# Mutating a nanobody against an HTH arsR-type domain-containing protein

The surface that this nanobody covered on its target, an HTH arsR-type domain-containing protein, was largely acidic and consisted of exposed loops and neighbouring helices. All structures and binding outcomes described here were predicted by computation, and none came from an assay.

Target sequence: MSNETRRLIRDRIDRDPGIHFRALTRALDLATGQVQYHLRRLDDVTAETVNGRTHYYPPEYDGWERRVIALLRRETARDVVTTLFETDGARPDAVADRLGIARSTLEHHLDGLVEHDVVEKRREAGRVTLELVDPAETARLVRELDPSLPARLTDRFERLVDNLLESPE

Starting nanobody: QVQLVESGGGLVQPGGSLRLSCAASGSISIFNLMGWYRQAPGEQRESVASMNKAGETNYADSVKGRFTISRDNAKNTVALQMNSLKPEDTAVYYCHARLYRSDGRLDYWGQGTQVTVSS

Predicted structure:
């Protein structure tokens, strides 16, 4: 038996991929036990634990995408990724300067982004350049979390999707 | 644009089997999610089974162990093998695909195929 509460939970997860458990209970003003009961009964929701918090996703996101979404719920992480997409890579100092953040703040977010294969550090002759591991997929995920992204990023993403549709495998 | 065409529906006795197939007009590898929904008269459409790009599957509890979703990228088809069918499985079954574009998420639906489980 499905009911209105279970549908509300599912719909919220669809609109807010990667929402963690406590945020879900607060957003819907539901008791913890109600949410747990219905989550156990939702067959089209995937749970994944990232940094000690359980996040909930619609089924279209795979393991890497789920971890990226969890990381990009932090605004600074999104800004780092957006900057690297716009610059097609950048040195850490350039990223920190552009974002107006301390280098230590940047390194904090980079730790997670590198650990989960979102950003890679390329080292040549003692110099470090930051690059996105998968720019196209990362840009798609960033757009899903913040549709107000700059038009330049939107145009690049649109062209990548259009190419996929016009070039069958 | 993208068209999804279901086949394989019909009338079957309880305990029988049917295999639904969904042919896509283009490469199915581009879809973030493909799957099957069903809707019985007077009820809301519900998810039955789905598969993402990585091949991870999800099933409604009511069909676990009885239904199997699969895909064939070479034929651009997604199939639903339905075994041990029950009268409560009677519904119109819809093929579903989800794709992301720059202007948002797109959902594509087939026209549906009727499955009737009755003696």
């Amino acid at each position: 038996m499905s009911n209105e509460t279970r549908r509300l939970i599912r719909d919220r997860i669809d609109r807010d991929p990667g929402i963690h458990f406590r945020a879900l209970t607060r957003a819907l003003d539901l008791a913890t036990g109600q949410v747990q009961y219905h989550l156990r009964r939702l067959d089209d929701v995937t749970a994944e634990t990232v940094n000690g918090r359980t996040h909930y996703y619609p089924p279209e996101y795979d393991g890497w995408e789920r971890r990226v979404i969890a990381l990009l719920r932090r605004e600074t992480a999104r800004d780092v990724v957006t900057t690297l997409f716009e610059t097609d890579g950048a040195r850490p100092d350039a990223v920190a300067d552009r974002l107006g953040i301390a280098r230590s703040t940047l390194e904090h977010h980079l730790d997670g982004l590198v650990e989960h294969d979102v950003v890679e550090k390329r080292r040549e002759a003692g110099r470090v350049t930051l690059e996105l591991v998968d720019p196209a997929e990362t840009a798609r995920l960033v757009r899903e979390l913040d549709p107000s992204l700059p038009a330049r990023l939107t145009d690049r993403f649109e062209r990548l999707v259009d190419n996929l549709l016009e070039s069958p495998e | 644009q993208v068209q999804l065409v279901e086949s394989g529906g019909g009338l079957v006795q309880p305990g029988g089997s049917l295999r639904l197939s969904c042919a896509a007009s283009g490469s199915i590898s581009i879809f973030n999610l493909m799957g099957w929904y069903r809707q019985a008269p007077g009820e809301q459409r519900e998810s039955v089974a789905s598969m993402n790009k990585a091949g991870e599957t999800n099933y409604a509890d009511s069909v676990k162990g009885r239904f199997t979703i699969s895909r064939d990228n070479a034929k651009n088809t997604v199939a639903l093998q339905m075994n041990s069918l029950k009268p409560e499985d009677t519904a119109v079954y819809y093929c579903h695909a989800r794709l992301y574009r720059s202007d948002g998420r797109l959902d594509y639906w087939g026209q549906g195929t009727q499955v009737t489980v009755s003696s």

Residues are numbered sequentially along each chain, without an antibody numbering scheme. In the starting model, the binder's Leu33, Asn52, Ala54 and Tyr100 surrounded the target loop from Pro59 to Asp62. Binder Glu56 paired with target Arg66, while binder Arg98 and Arg105 both paired with target Asp14. Each step mutated the best nanobody so far, called the baseline, and was compared with it.

## Step 1: Tyrosine in place of Asn58, alanine in place of Tyr59, aspartate in place of Ser102

Together, these mutations were predicted to impair binding. Asn58 and Tyr59 in CDR2 had only grazed the target near Asp43, while Ser102 in CDR3 had hydrogen-bonded through its backbone to target Arg143. The variant could not be placed reliably, so its contacts offered no explanation. The baseline was kept.

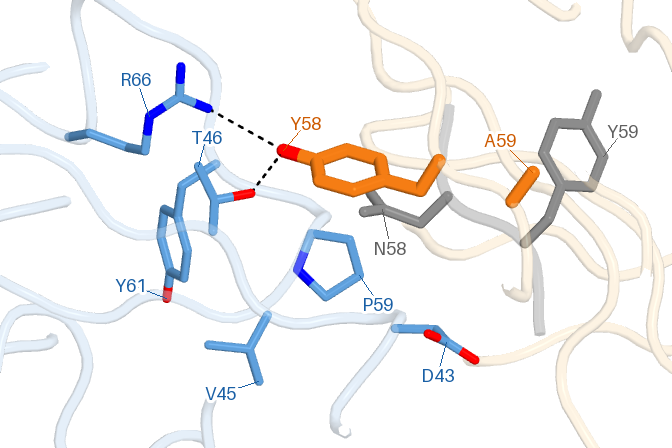
Tyrosine in place of Asn58 and alanine in place of Tyr59 near target Asp43, Val45, Thr46 and Pro59, with old side chains gray, new ones orange and target residues blue. The close-ups each come from a single predicted structure, whose polar contacts are dashed; some don't hold up in repeat predictions, and the text doesn't count them.

## Step 2: Asparagine in place of Ser29, tyrosine in place of Asn52, valine in place of Asn58

This variant was predicted to bind far less tightly than the baseline. Ser29 in CDR1 had no steady contact and Asn58 only marginal ones, but Asn52 in CDR2 had hydrogen-bonded to the backbone of target Pro59 and rested against Glu60. Replacing it with a bulky ring was a plausible cause, although no dependable pose emerged and the mutations were not separated. All were discarded.

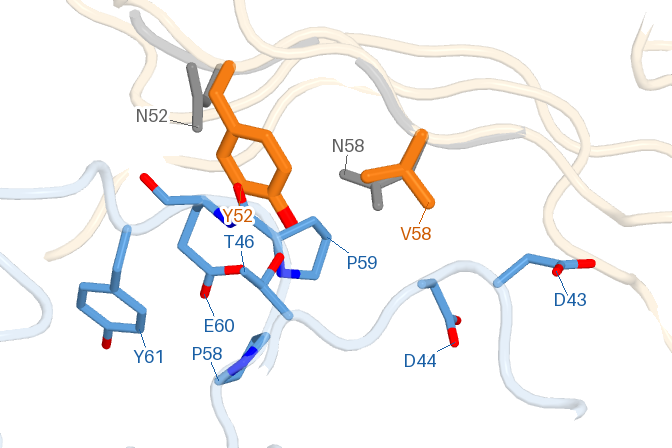
Tyrosine in place of Asn52 and valine in place of Asn58, laid onto the earlier pose near target Asp43, Pro59 and Glu60.

## Step 3: Threonine in place of Leu33, leucine in place of Asn58, glutamine in place of Arg98

The triple variant was expected to bind much worse and was set aside. Leu33 in CDR1 had lain against target Pro59 and Glu60, and Arg98 in CDR3 had formed salt bridges with target Asp14 and Glu60. The mutations removed nonpolar bulk and a positive charge while also altering the peripheral Asn58. With the binding geometry uncertain, their shares in the loss were unknown.

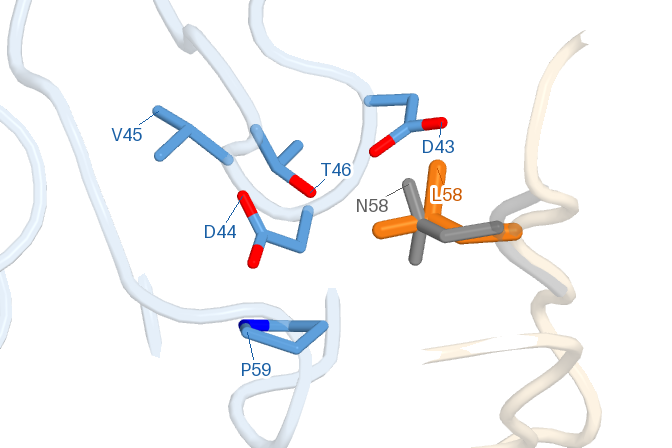
Leucine in place of Asn58, beside target Asp43, Asp44, Val45, Thr46 and Pro59.

## Step 4: Histidine in place of Glu56

In terms of predicted binding, histidine in place of Glu56 was a large step backward. The CDR2 glutamate had formed a salt bridge with target Arg66, which a mostly neutral histidine could not reproduce. Although the variant had no trustworthy pose, this single mutation suggested that the charge pair mattered. Glu56 was retained.

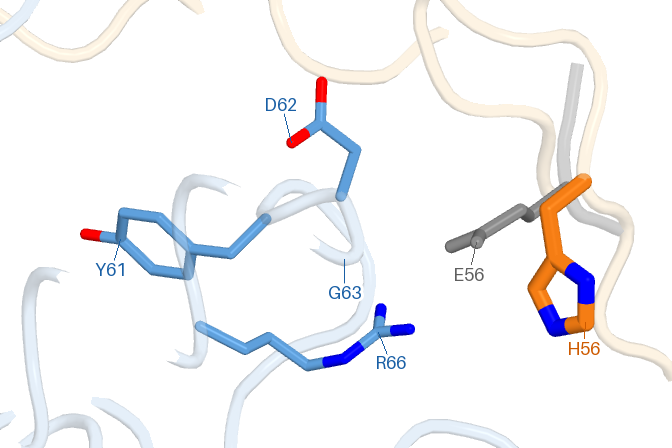
Histidine in place of Glu56, laid onto the earlier pose near target Asp62, Gly63 and Arg66.

## Step 5: Phenylalanine in place of Tyr59

Predicted binding with phenylalanine in place of Tyr59 was about the same. Both rings merely brushed target Asp43, so the tyrosine hydroxyl apparently contributed little. The baseline kept its tyrosine.

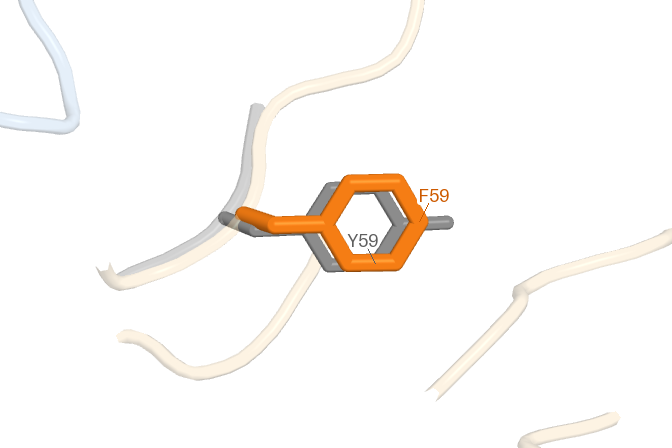
Phenylalanine in place of Tyr59, with no target residue close enough to be drawn.

## Step 6: Lysine in place of Asn52

Lysine in place of Asn52 severely impaired predicted binding and was rejected. A positive charge might have seemed suited to an acidic loop, but the short amide had met the backbone of target Pro59 directly. The long, flexible lysine probably could not match that geometry, though no reliable pose was available to confirm this.

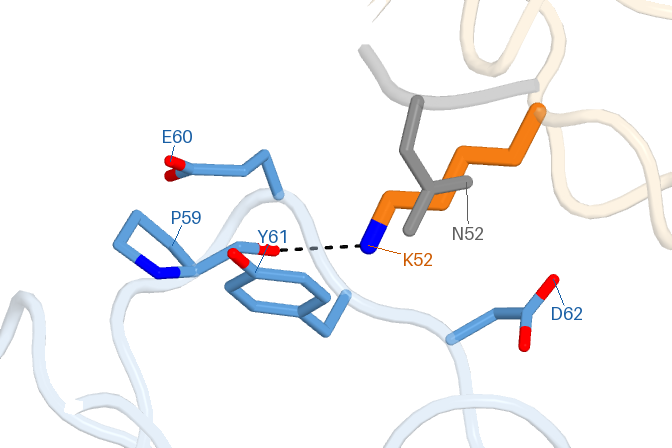
Lysine in place of Asn52, beside target Pro59, Glu60, Tyr61 and Asp62.

## Step 7: Leucine in place of Tyr100

The variant with leucine in place of Tyr100 was predicted to bind far more tightly and became the baseline. The CDR3 tyrosine had hydrogen-bonded to target Glu60 and Tyr61 and pressed against both, as well as Arg140 and Glu144. Leucine kept only the packing with Glu60 and Tyr61. Elsewhere, binder Arg98 settled against target Glu60, binder Asp61 stopped packing against the like-charged target Asp43, and binder Ser102 lost its backbone bond to target Arg143.

Lost hydrogen bonds did not readily explain a gain. One possibility was that a smaller nonpolar side chain let CDR3 sit more comfortably between the target's loop and helix.

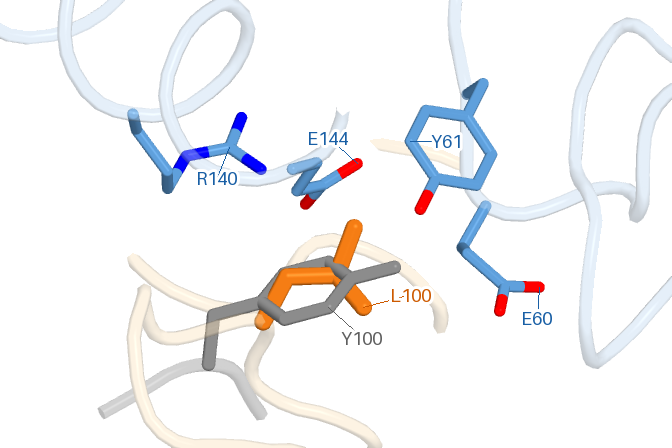
Leucine in place of Tyr100, among target Glu60, Tyr61, Arg140 and Glu144.

## Step 8: Alanine in place of Asn52

The variant with alanine in place of Asn52 was expected to bind worse and was not kept. Its methyl group scarcely reached target Pro59, and both the hydrogen bond to that backbone and the packing with Glu60 disappeared. Because alanine added no bulk, the result suggested that the asparagine's own interactions were valuable.

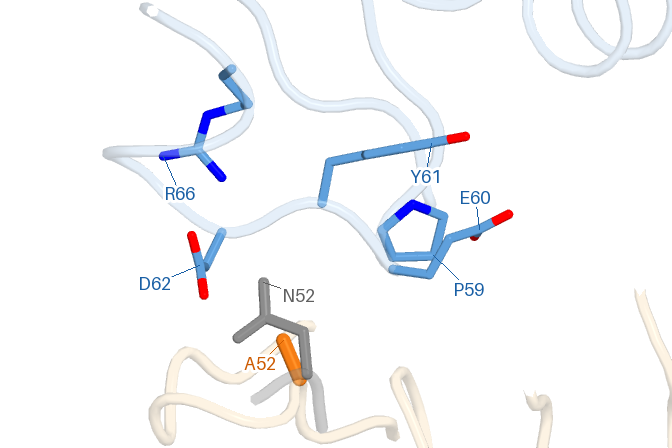
Alanine in place of Asn52, beside target Pro59, Glu60, Tyr61 and Asp62.

## Step 9: Tyrosine in place of Asn32, tryptophan in place of Ser50, histidine in place of Asn58

For predicted binding, this combination fell far behind the baseline and was dropped. Asn32 in CDR1 had skimmed target Glu60, Glu65 and Arg140, while Ser50 and Asn58 in CDR2 had lightly touched target Pro59. Three larger rings may have crowded the loop, but the complex was too uncertain to show it.

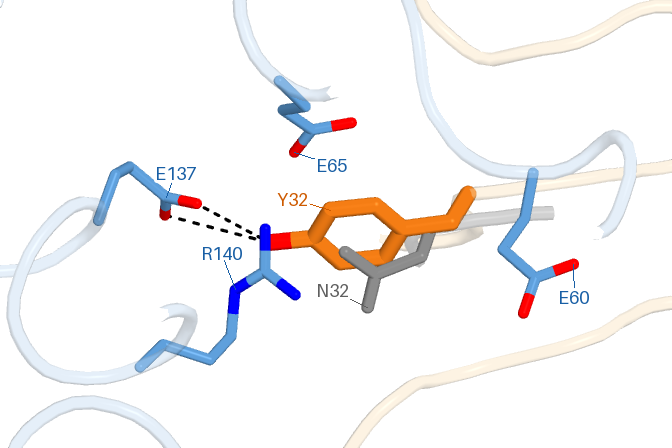
Tyrosine in place of Asn32, near target Glu60, Glu65, Glu137 and Arg140.

## Step 10: Glycine in place of Asn32, tyrosine in place of Arg101, aspartate in place of Tyr108

Computed binding after these mutations was weaker, and the baseline stood. Arg101 in CDR3 had lain against target Glu158 and formed a salt bridge with Asp162, whereas the tyrosine only grazed target Arg140. Binder Gly32 stayed marginal, Asp108 lost its predecessor's faint contact with target Leu165, and binder Lys53 approached the like-charged target Arg140. The lost salt bridge was a likely contributor, but was not tested alone.

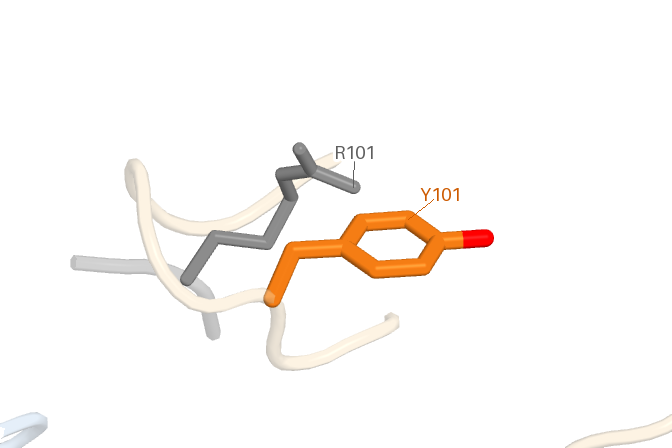
Tyrosine in place of Arg101, with the old binder laid onto the new pose and no target residue close enough to be drawn.

## Step 11: Glycine in place of Ala54, leucine in place of Arg98, lysine in place of Arg105

These mutations jointly improved predicted binding, and all were carried forward. In CDR2, glycine loosened the contact that Ala54 had made with target Asp62. In CDR3, Leu98 gave up the salt bridges to target Asp14 and Glu60 but still packed against Glu60, and Lys105 bridged both acids as Arg105 had done. One positive side chain thus appeared sufficient for this acidic pair, although no single mutation could be credited with the gain.

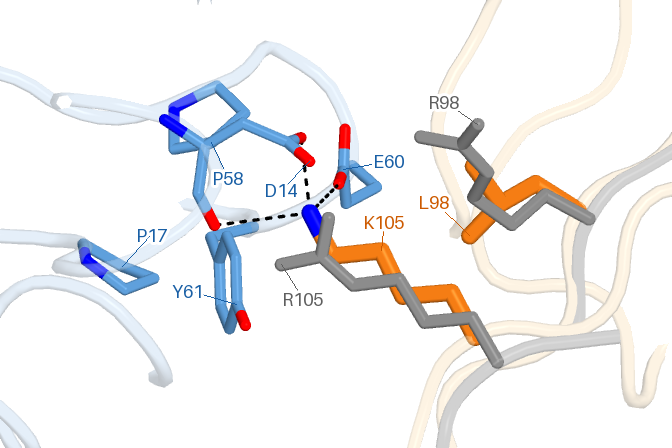
Lysine in place of Arg105 and leucine in place of Arg98, near target Asp14, Pro17, Glu60 and Tyr61.

## Step 12: Lysine in place of Arg101

With lysine in place of Arg101, the nanobody was predicted to bind about as tightly as the baseline. Packing against target Glu158 persisted, and the salt bridge moved from Asp162 to Glu158. This acidic stretch of helix seemed to accept either long, positive side chain. Arginine remained.

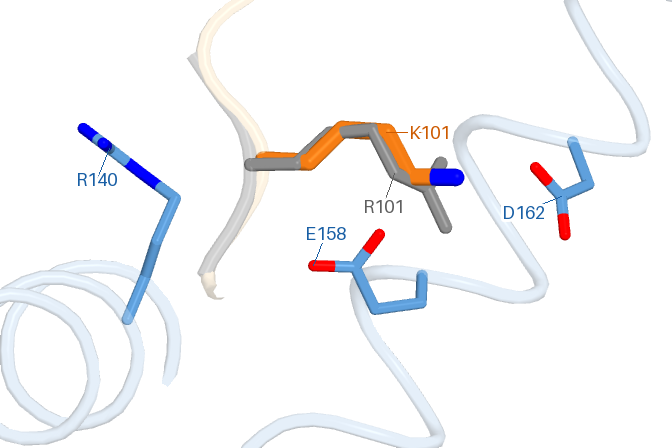
Lysine in place of Arg101, near target Arg140, Glu158 and Asp162.

## Step 13: Proline in place of Asn52

The variant with proline in place of Asn52 was expected to bind far worse and was discarded. Proline, which cannot donate a hydrogen bond, still rested against target Glu60 but lost the bond to Pro59 and the packing with Asp62. Binder Phe31 also parted from target Leu165, and binder Ser102 lost a hydrogen bond it had been making to target Arg143. The rigid ring may therefore have disturbed the fit beyond CDR2.

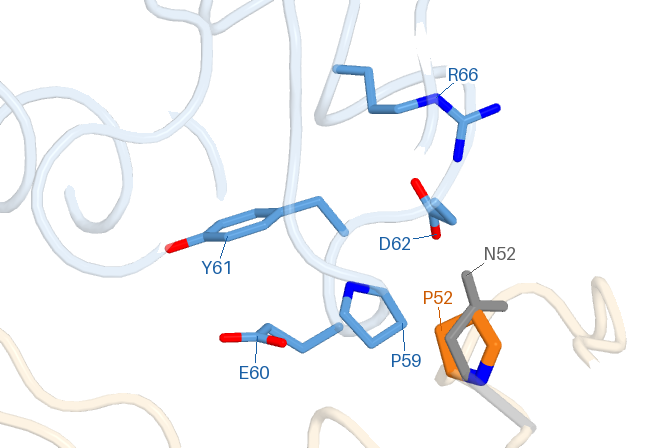
Proline in place of Asn52, beside target Pro59, Glu60, Tyr61 and Asp62.

## Step 14: Phenylalanine in place of Ile30

In terms of predicted binding, phenylalanine in place of Ile30 was neither a gain nor a loss. The CDR1 isoleucine had touched target Leu165, and the ring extended over Val161 and Leu164 as well. This nonpolar patch accommodated the larger residue, but broader contact brought no evident benefit. Isoleucine was kept.

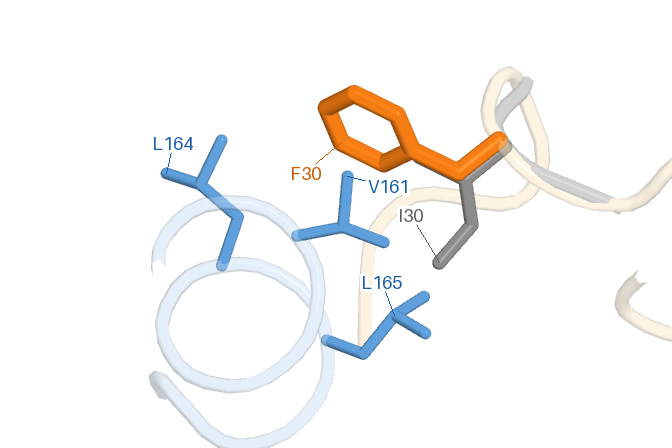
Phenylalanine in place of Ile30, against target Val161, Leu164 and Leu165.

## Step 15: Phenylalanine in place of Asn52, arginine in place of Gly54, tyrosine in place of Leu100

Predicted binding after these mutations was much weaker, and none was adopted. The nanobody shifted on the target. Phe52 lay against target Glu60, Tyr61 and Asp62 without the bond to Pro59, while Arg54 formed salt bridges with target Asp62 and Asp134 and leaned on Trp64. Tyr100 kept the leucine's contact with target Arg140 but lost Glu60 and Tyr61.

Other contacts appeared, including a hydrogen bond from binder Asn32 to target Glu137, but binder Leu33 left target Pro59, and binder Val2 and Phe31 left target Leu165. The new interactions apparently could not compensate for the displaced fit.

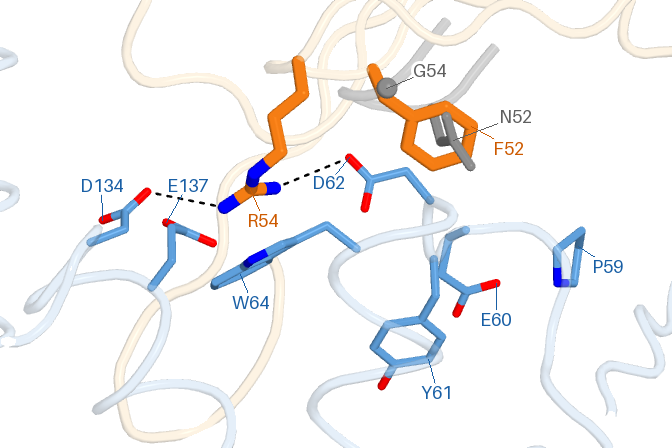
Phenylalanine in place of Asn52 and arginine in place of Gly54, near target Pro59, Glu60, Asp62, Trp64 and Asp134.

## Step 16: Valine in place of Leu106

Valine in place of Leu106 improved predicted binding and was adopted. Neither side chain made steady contact with the target, so the effect was presumably indirect, perhaps through the shape of CDR3. Binder Ile30 gained packing against target Leu164, and binder Ser102 left target Arg143 and packed against Glu158.

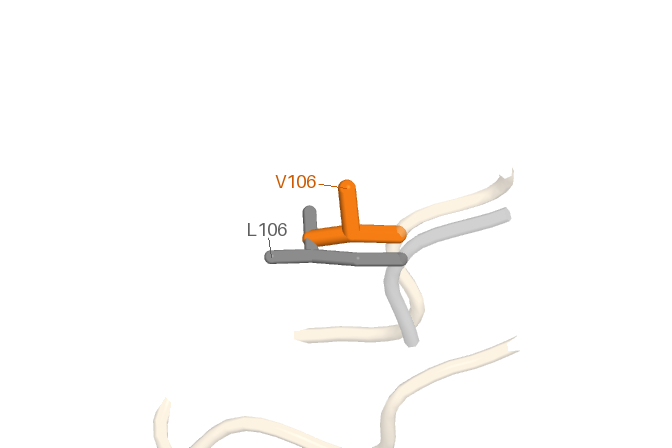
Valine in place of Leu106, with no target residue close enough to be drawn.

## The resulting nanobody

The best design carried glycine in place of Ala54, leucine in place of both Arg98 and Tyr100, lysine in place of Arg105 and valine in place of Leu106. It was predicted to bind far better than the starting nanobody, with a confidently modelled interface.

Final nanobody: QVQLVESGGGLVQPGGSLRLSCAASGSISIFNLMGWYRQAPGEQRESVASMNKGGETNYADSVKGRFTISRDNAKNTVALQMNSLKPEDTAVYYCHALLLRSDGKVDYWGQGTQVTVSS

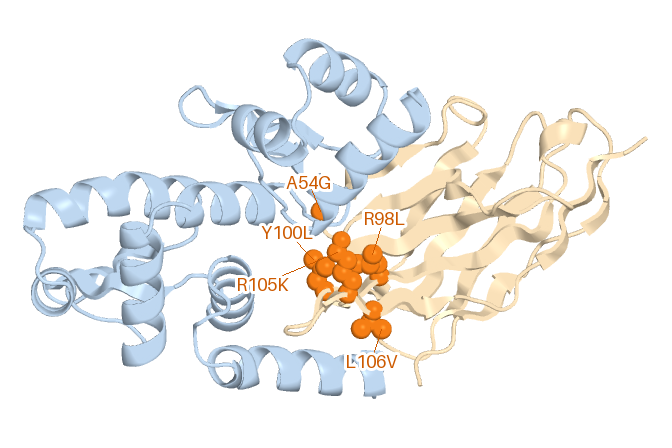
The whole final complex, with the target pale blue, the binder pale orange and side chains that differ from the start shown as orange spheres.

## What the predictions favored on this target

Around the target loop from Pro59 to Asp62, the predictions favored asparagine at binder position 52, bonded to the backbone, with leucines at 33, 98 and 100 packed nearby. Leucine at 100 gave the largest gain traced to a single mutation. The preferred charges complemented the target: glutamate at binder position 56 for Arg66, lysine at 105 for Asp14 and Glu60, and arginine or lysine at 101 for Glu158 and Asp162.

On the target's last helix, binder Ser102 hydrogen-bonded to Thr154 and Glu158, while the binder's nonpolar Val2, Ile30, Phe31 and Leu99 covered Val161, Leu164 and Leu165. Behind the interface, valine was favored over leucine at binder position 106.

The predictions argued against replacing binder Asn52, giving up the charge of Glu56 or restoring tyrosine at 100. Adding several bulky residues beside the target loop, or removing the positive charge at binder position 101, also fared poorly, although these changes were tested only in combination.